Engineer: The target is a PIN domain-containing protein from a Flavobacteriales bacterium: MMRVLVDSDVVIAAMAGNEDQSASSTVVMNALSAGAFTGLTTPILLANIMYILGNKWRVSRKYQDRPRVARAMNSLLPMFTLLPVNMADFYASLASEFADLEDAVQHSAAVHAGNVDAILTCNVKDYRTASLP

The starting binder is a nanobody, numbered sequentially along the chain: EVQLVESGGGLVQPGGSLRLSCTASGMNLMFSVMGWYRQAPGNQRELAATINNVGRINYADSVKGRFTISRDKNTVYLQMNSLKPEDTAVYYCHLENLYIDVDQPNYWGQGTQVTVSS

Predicted starting complex, target first:
């Protein structure tokens, strides 16, 4: 079964529901939910999703709607298998030619795992065709 | 345009069973929580059970072990066993839409009466 690292922007686009990028991301998330591939994520990608949702759903200008964010995360977390991110991945990111160091960490974690078949992202430029298969 | 259609309530003796169902239409439910709340006369509406799109379940302590919630896509079921007079209430289907940018995230059914009485 294919093992696919799903970038946070794909998840967020699927949850937005009404944009052109949302249609492709929705197809990906439906396939993931149906078990067509093994969805992978990282602690950094999950934290990013929580941050974005917390900014979208607020109870005041200062405070997030934390219970709603939690309910959304509980809908998402069981869909994924978590790839660990180690200090070595951060050092590899700093030595890399990636423009976005956070993206470089995700790439390093995928390479480090050794069994990731693809990385899906709405922003292909940041990942380029990297050393992954 | 979102509709919640409930069924399954009624009158039953203590110790009996009922099965409630609720079908949601008019929206995509991939990111959603569905469930049942109940309201007895003179009380506030309280959670009975919820289930999300991936099968994560939450029960109120008062129904744990007696009620079972399940979900098949757009339909949620509540199997209520070992019913007690204290379970007498109007049971409301609830849907929370967890998509971003929705105008109204919460939807409620019309309610179905469950009465547990000799």
């Amino acid at each position: 079964m294919m093992r696919v690292l799903v970038d946070s922007d794909v998840v967020i686009a699927a949850m937005a529901g009404n944009e052109d990028q949302s249609a492709s991301s929705t197809v990906v998330m439906n396939a993931l939910s149906a078990g067509a591939f093994t969805g992978l994520t990282t602690p950094i990608l999950l934290a990013n999703i929580m941050y974005i949702l917390g900014n979208k759903w607020r109870v005041s200008r200062k405070y997030q709607d934390r219970p709603r964010v939690a309910r959304a995360m509980n809908s998402l977390l069981p869909m994924f298998t978590l790839l660990p991110v180690n200090m070595a991945d951060f050092y590899a990111s700093l030595a890399s030619e990636f423009a976005d160091l956070e993206d470089a960490v995700q790439h390093s974690a995928a390479v480090h795992a050794g069994n990731v078949d693809a990385i899906l992202t709405c922003n292909v430029k940041d990942y380029r065709t990297a050393s992954l298969p | 345009e979102v509709q919640l259609v409930e069924s399954g309530g009624g009158l039953v003796q203590p110790g009996g069973s009922l099965r409630l169902s609720c079908t949601a239409s008019g929206m995509n439910l991939m990111f959603s929580v569905m469930g049942w709340y109940r309201q007895a006369p003179g009380n506030q509406r309280e959670l009975a059970a919820t289930i999300n799109n991936v099968g994560r379940i939450n029960y109120a302590d008062s129904v744990k072990g007696r009620f079972t919630i399940s979900r098949d896509k757009n339909t949620v079921y509540l199997q209520m066993n070992s019913l007690k007079p204290e379970d007498t209430a109007v049971y409301y289907c609830h849907l929370e839409n967890l998509y971003i940018d929705v105008d109204q995230p919460n939807y409620w059914g019309q309610g179905t009466q469950v009465t547990v009485s000799s």

Where does it sit?

Analyst: Its three CDR loops cover a mostly helical site. The target offers a nonpolar patch of Ala14, Met15, Met29, Leu76 and Met79, polar Asn74 and Ser75, and positive Lys56, Arg68 and Arg71. Every statement about binding here rests on a prediction, and the structures too are computed rather than measured.

Engineer: The first variant carries V54M, L98K and P105G. Binder Val54 rests against target Ser75, Pro78 and Met79, Leu98 against Arg71, and Pro105 against Arg68. What happens?

Analyst: The set is predicted to impair binding severely. No reliable pose emerges, so contacts cannot explain it, though lysine beside the target's arginines may be repelled. The start remains the working design.

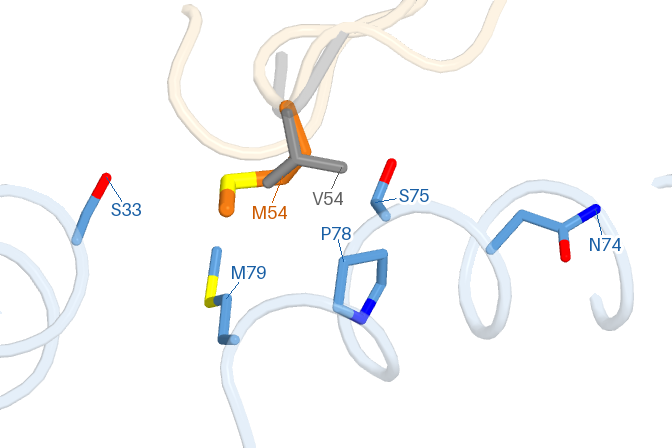
V54M laid onto the earlier pose, old side chain gray and new orange, with target residues including Ser75, Pro78 and Met79 in blue. Each close-up shows one of several predicted models, with close polar atoms joined by dashes; some don't hold up in repeat predictions, and the text doesn't count them.

Engineer: What about N52S, E96Q and L98H? Binder Asn52 hydrogen-bonds to the target's Asn74 backbone, while Glu96 forms a salt bridge with Arg71, which Leu98 also touches.

Analyst: These are also predicted to impair binding greatly, leaving the placement uncertain. Neutralizing Glu96 is one plausible cause.

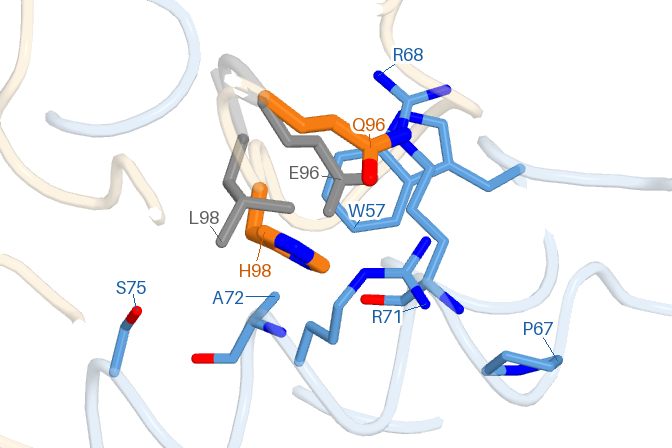
L98H and E96Q laid onto the earlier pose, near target Arg68 and Arg71.

Engineer: Next are F31N, N53Q, V54L and Y99W. Phe31 touches target Ala14, Met15 and Leu76; Asn53 hydrogen-bonds to Ser75; Val54 meets Ser75, Pro78 and Met79; Tyr99 meets Met15 and Gly17.

Analyst: Predicted binding is badly impaired, with no dependable pose. Polar asparagine may suit the nonpolar patch poorly, but four mutations share the result.

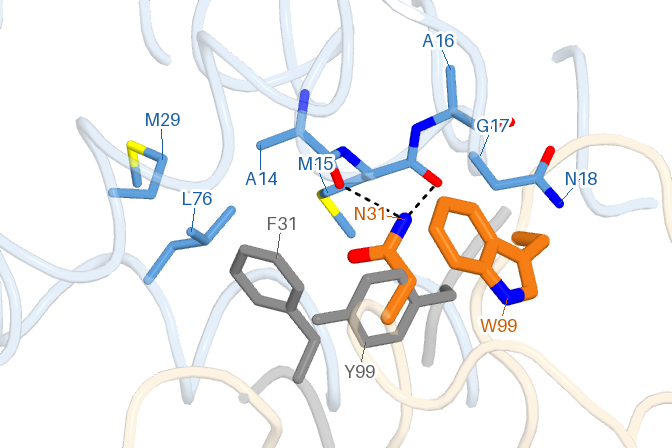
Y99W and F31N with target Ala14, Met15 and Leu76.

Engineer: And N97S with L98E? Asn97 grazes target Arg68, and Leu98 lies against Arg71.

Analyst: The pair is predicted to impair binding. Ser97 still grazes Arg68. Glu98 touches target Ala72 and hydrogen-bonds to Ser75, but pairs with neither arginine, so it may shed water without enough compensation.

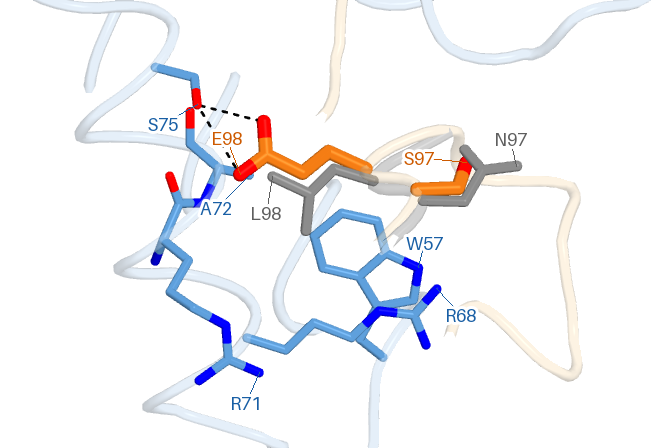
L98E and N97S with target Arg68, Ala72 and Ser75.

Engineer: How about L98V, I100F and V102N? Leu98 touches target Arg71, and Val102 brushes Arg68. Ile100 sits among Ile12, Met15, Leu53 and Lys56, bonding backbone to backbone with Met15.

Analyst: Together they are predicted to impair binding sharply, and no trustworthy pose results. Phenylalanine may be too bulky for that space.

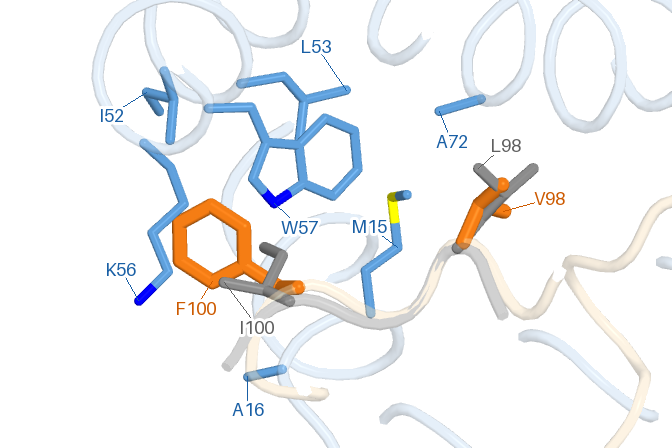
I100F and L98V with target Met15, Leu53 and Lys56.

Engineer: Take M30Q, E96D and Y99L. Met30 touches target Met29 and Asn30, Glu96 pairs with Arg71, and Tyr99 covers Met15 and Gly17.

Analyst: Binding is predicted to be heavily impaired. Gln30 hydrogen-bonds to target Asn30, and Asp96 keeps the salt bridge but stops packing against Arg71. Leu99 touches only Met15. Lost packing may outweigh the added hydrogen bonding.

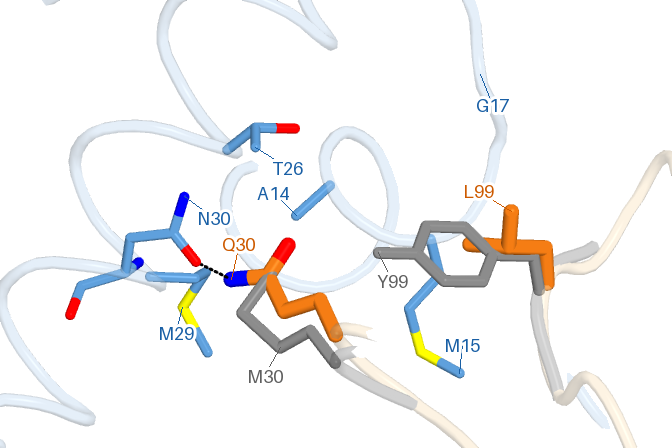
M30Q and Y99L with target Met15, Met29 and Asn30.

Engineer: What of N97G and Y99Q? Asn97 only skims target Arg68, while Tyr99 lies on Met15 and Gly17.

Analyst: Predicted binding is essentially unchanged, so the working design stays. Gln99 retains Met15, and the Gly97 backbone hydrogen-bonds to Arg68. The tyrosine ring seems dispensable.

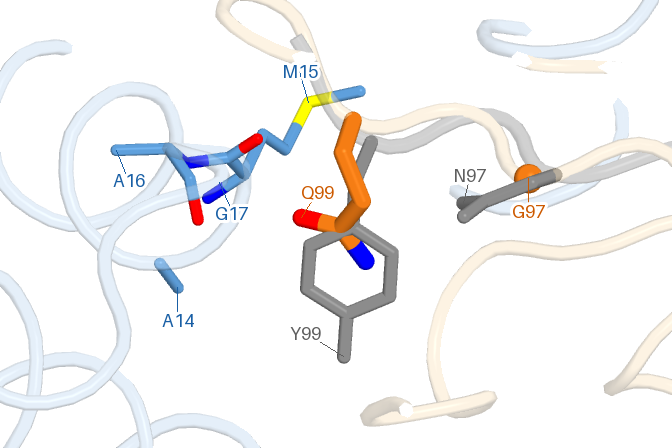
Y99Q and N97G with target Met15 and Gly17.

Engineer: Then come R56V and P105M. Binder Arg56 leans on target Asn74, and Pro105 on Arg68.

Analyst: This variant is predicted to improve binding and becomes the working design. Val56 makes little contact. Met105 keeps target Arg68, which gains a salt bridge from Glu96, a hydrogen bond from the Asn97 backbone and packing from Leu98. Ile100 loses target Ile12, Leu53 and Lys56. CDR3 may settle differently, but neither mutation is tested alone.

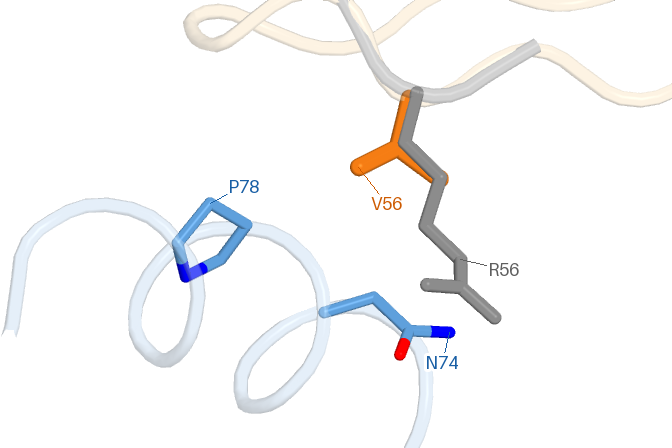
R56V with target Asn74 and Pro78.

Engineer: From there, F31Y and I100G? Phe31 contacts target Ala14, Met15, Met29 and Leu76. Ile100 now touches Met15, Ala16 and Trp57, keeping its backbone bond.

Analyst: They are predicted to impair binding drastically, with no credible pose. Burying a hydroxyl could be costly, as could the lost packing and added flexibility of glycine.

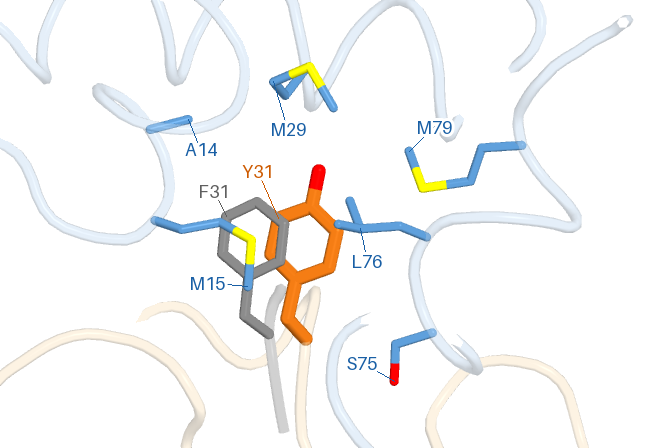
F31Y with target Met15, Met29 and Leu76.

Engineer: Consider Y99L, D101N and M105P. Tyr99 touches target Met15, Asp101 forms a salt bridge with Lys56, and Met105 meets Arg68.

Analyst: Modelled binding stays about level, and the mutations are not kept. Leu99 covers Met15 and Gly17, Asn101 hydrogen-bonds to the target's Ala16 backbone, and Pro105 touches Arg68. Neither Met105 nor that salt bridge looks essential, though effects could cancel.

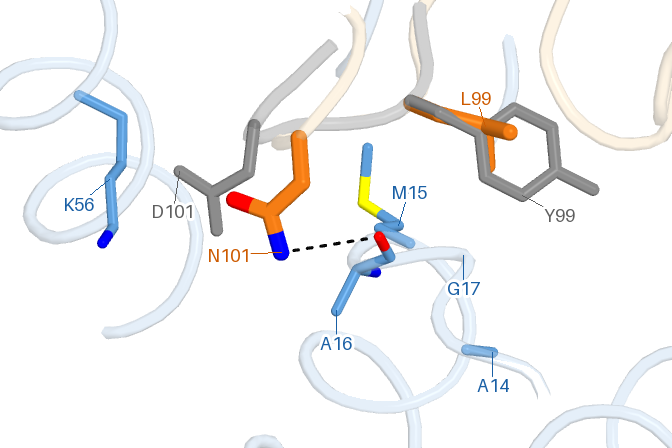
Y99L and D101N with target Met15, Ala16 and Lys56.

Engineer: What do L98F, Y99L and N106D do? Leu98 contacts target Arg68, Arg71 and Ala72, Tyr99 contacts Met15, and Asn106 has no stable partner.

Analyst: They are predicted to improve binding, and all three enter the working design. Phe98 additionally reaches target Trp57 and Ser75, the Leu99 backbone hydrogen-bonds to Trp57, and Asp106 forms a salt bridge with Arg68. Broader packing and charge pairing may both contribute.

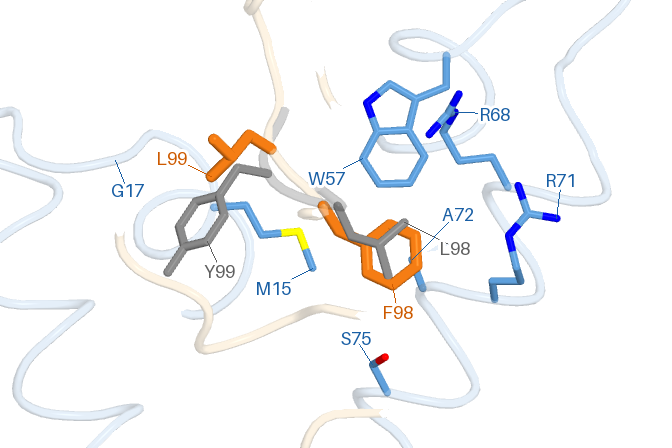
L98F and Y99L with target Trp57, Arg68 and Arg71.

Engineer: And S32N, N53D and F98W? Ser32 brushes target Ser75, Asn53 hydrogen-bonds to its side chain and backbone, and Phe98 spans Trp57, Arg68, Arg71, Ala72 and Ser75.

Analyst: The prediction is strongly impaired binding. Asn32 has no lasting contact, Asp53 loses the backbone bond, and Trp98 loses Arg68. Aspartate lacks asparagine's hydrogen-bond donor, and tryptophan may be oversized; either could matter.

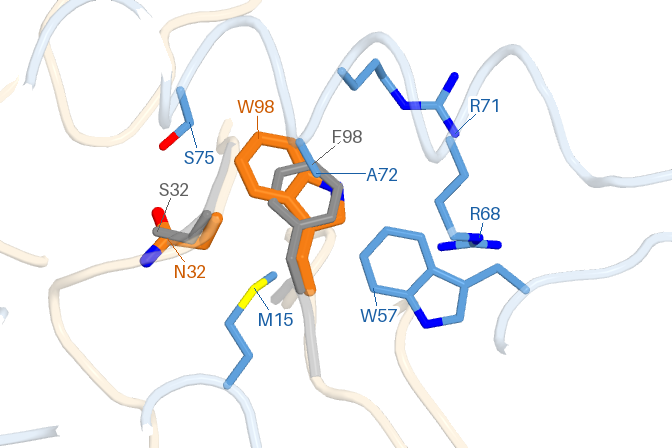
F98W and S32N with target Trp57, Arg68 and Ser75.

Engineer: Now M30W, F31L, V33I and V56R. Met30 touches target Thr26, Met29 and Asn30, and Phe31 covers the nonpolar patch. Val33 skims Ser75, and Val56 skims Asn74 and Pro78.

Analyst: This combination is predicted to improve binding, making it the working design. Trp30 spreads over target Ala14, Met15, Met29, Leu76 and Met79 and hydrogen-bonds to the Ala14 backbone. Leu31 touches Met15, Ser75 and Leu76, Ile33 reaches Arg71, and Arg56 meets Pro78. The smaller Leu31 may make room for tryptophan, although no mutation is isolated.

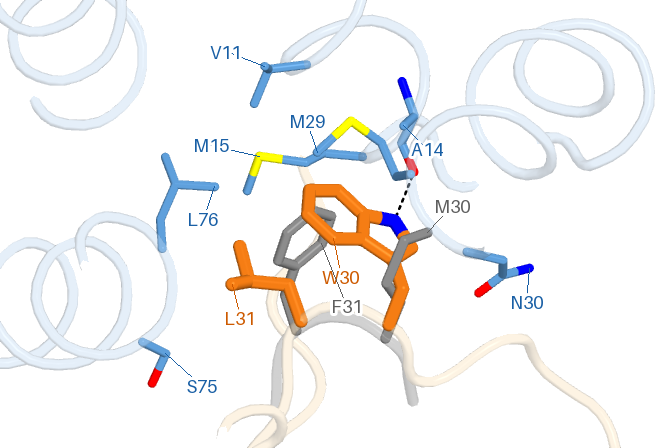
M30W and F31L with target Ala14, Met15, Met29 and Leu76.

Engineer: How do W30M, L31F, F98L and L99Y fare? Trp30 and Leu31 share the nonpolar patch, Phe98 spans target Trp57, Arg68, Arg71 and Ala72, and Leu99 contacts Met15 and Trp57.

Analyst: Restoring these starting residues is predicted to impair binding greatly. Phe31 returns to the patch, but Met30 retreats to target Met29 and Asn30, Leu98 keeps only Ala72, and Tyr99 lacks the Trp57 bond. Reduced coverage probably contributes.

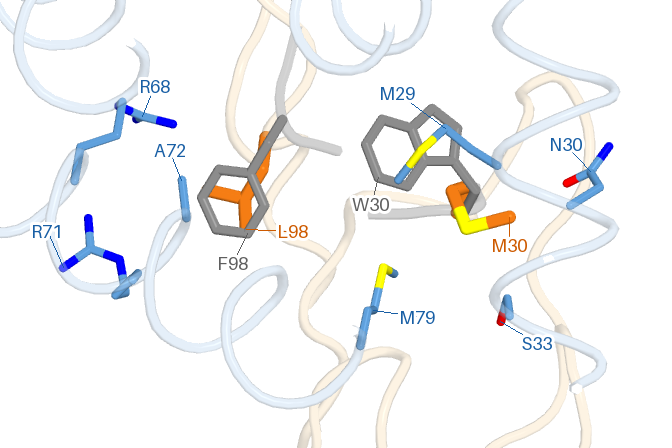
W30M and F98L with target Met29, Asn30 and Ala72.

Engineer: What about G26Y, N52Q, E96P and L99Y? Gly26 has no regular contact, Asn52 hydrogen-bonds to target Ser75, Glu96 bridges Arg68 and Arg71, and Leu99 meets Met15 and Trp57.

Analyst: Computed binding is severely impaired, and the pose is unresolved. Proline removes the charge serving both arginines and restricts the backbone, making it a reasonable suspect.

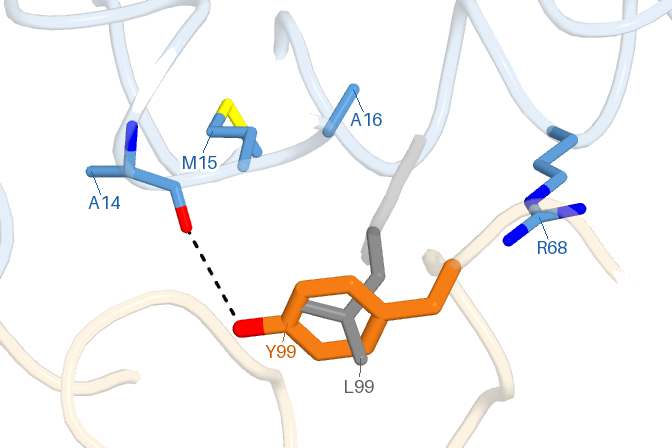
L99Y with target Met15, Ala16 and Arg68.

Engineer: And W30F, R56S, F98L and L99E? Trp30 covers the patch and bonds to target Ala14, and Arg56 touches Pro78. Phe98 spans Trp57, Ala72 and both arginines, while Leu99 meets Met15 and Trp57.

Analyst: These are predicted to impair binding by a wide margin. Phe30 loses the Ala14 bond and Met79, Ser56 has no steady partner, Leu98 loses Arg71, and Glu99 keeps the Trp57 bond but loses Met15. The losses probably add up.

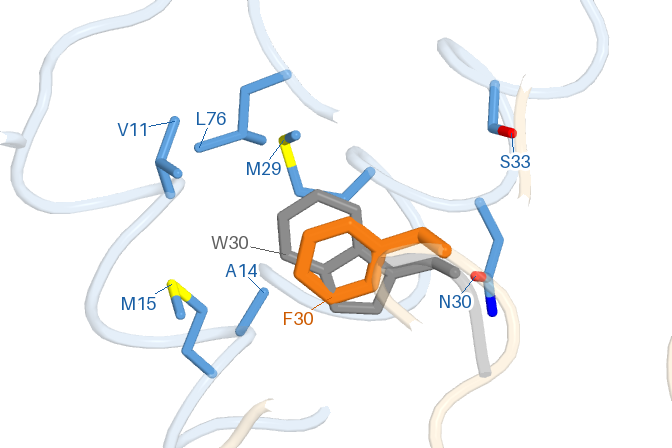
W30F with target Ala14, Met15, Met29 and Leu76.

Engineer: Which design comes out best?

Analyst: The working design carrying M30W, F31L, V33I, L98F, Y99L, P105M and N106D, with position 56 back to arginine. It is predicted to improve binding greatly over the start, and its interface is modelled with confidence: EVQLVESGGGLVQPGGSLRLSCTASGMNLWLSIMGWYRQAPGNQRELAATINNVGRINYADSVKGRFTISRDKNTVYLQMNSLKPEDTAVYYCHLENFLIDVDQMDYWGQGTQVTVSS

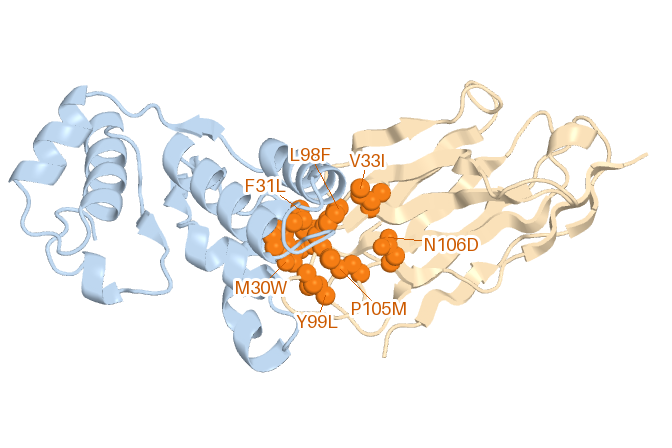
The whole final complex, target pale blue and binder pale orange, with side chains that differ from the start as orange spheres.

Engineer: So what does this target want from a binder?

Analyst: The mutations come in groups, so individual preferences are inferences. In CDR1, the predictions favor a large aromatic hydrogen-bond donor, Trp30, beside a smaller Leu31 on the target's nonpolar patch. In CDR2, they favor short amides, Asn52 and Asn53, at target Ser75.

In CDR3, they favor Phe98 across target Trp57, Arg68, Arg71 and Ala72, with acidic Glu96 and Asp106 pairing with the arginines. Aliphatic Leu99 and Ile100 add packing and backbone hydrogen bonds around target Met15 and Trp57.

Variants fare poorly in the predictions when they put polar groups at binder position 31, shorten or neutralize Glu96, place charge or tryptophan at 98, or swap Ile100 for glycine or phenylalanine.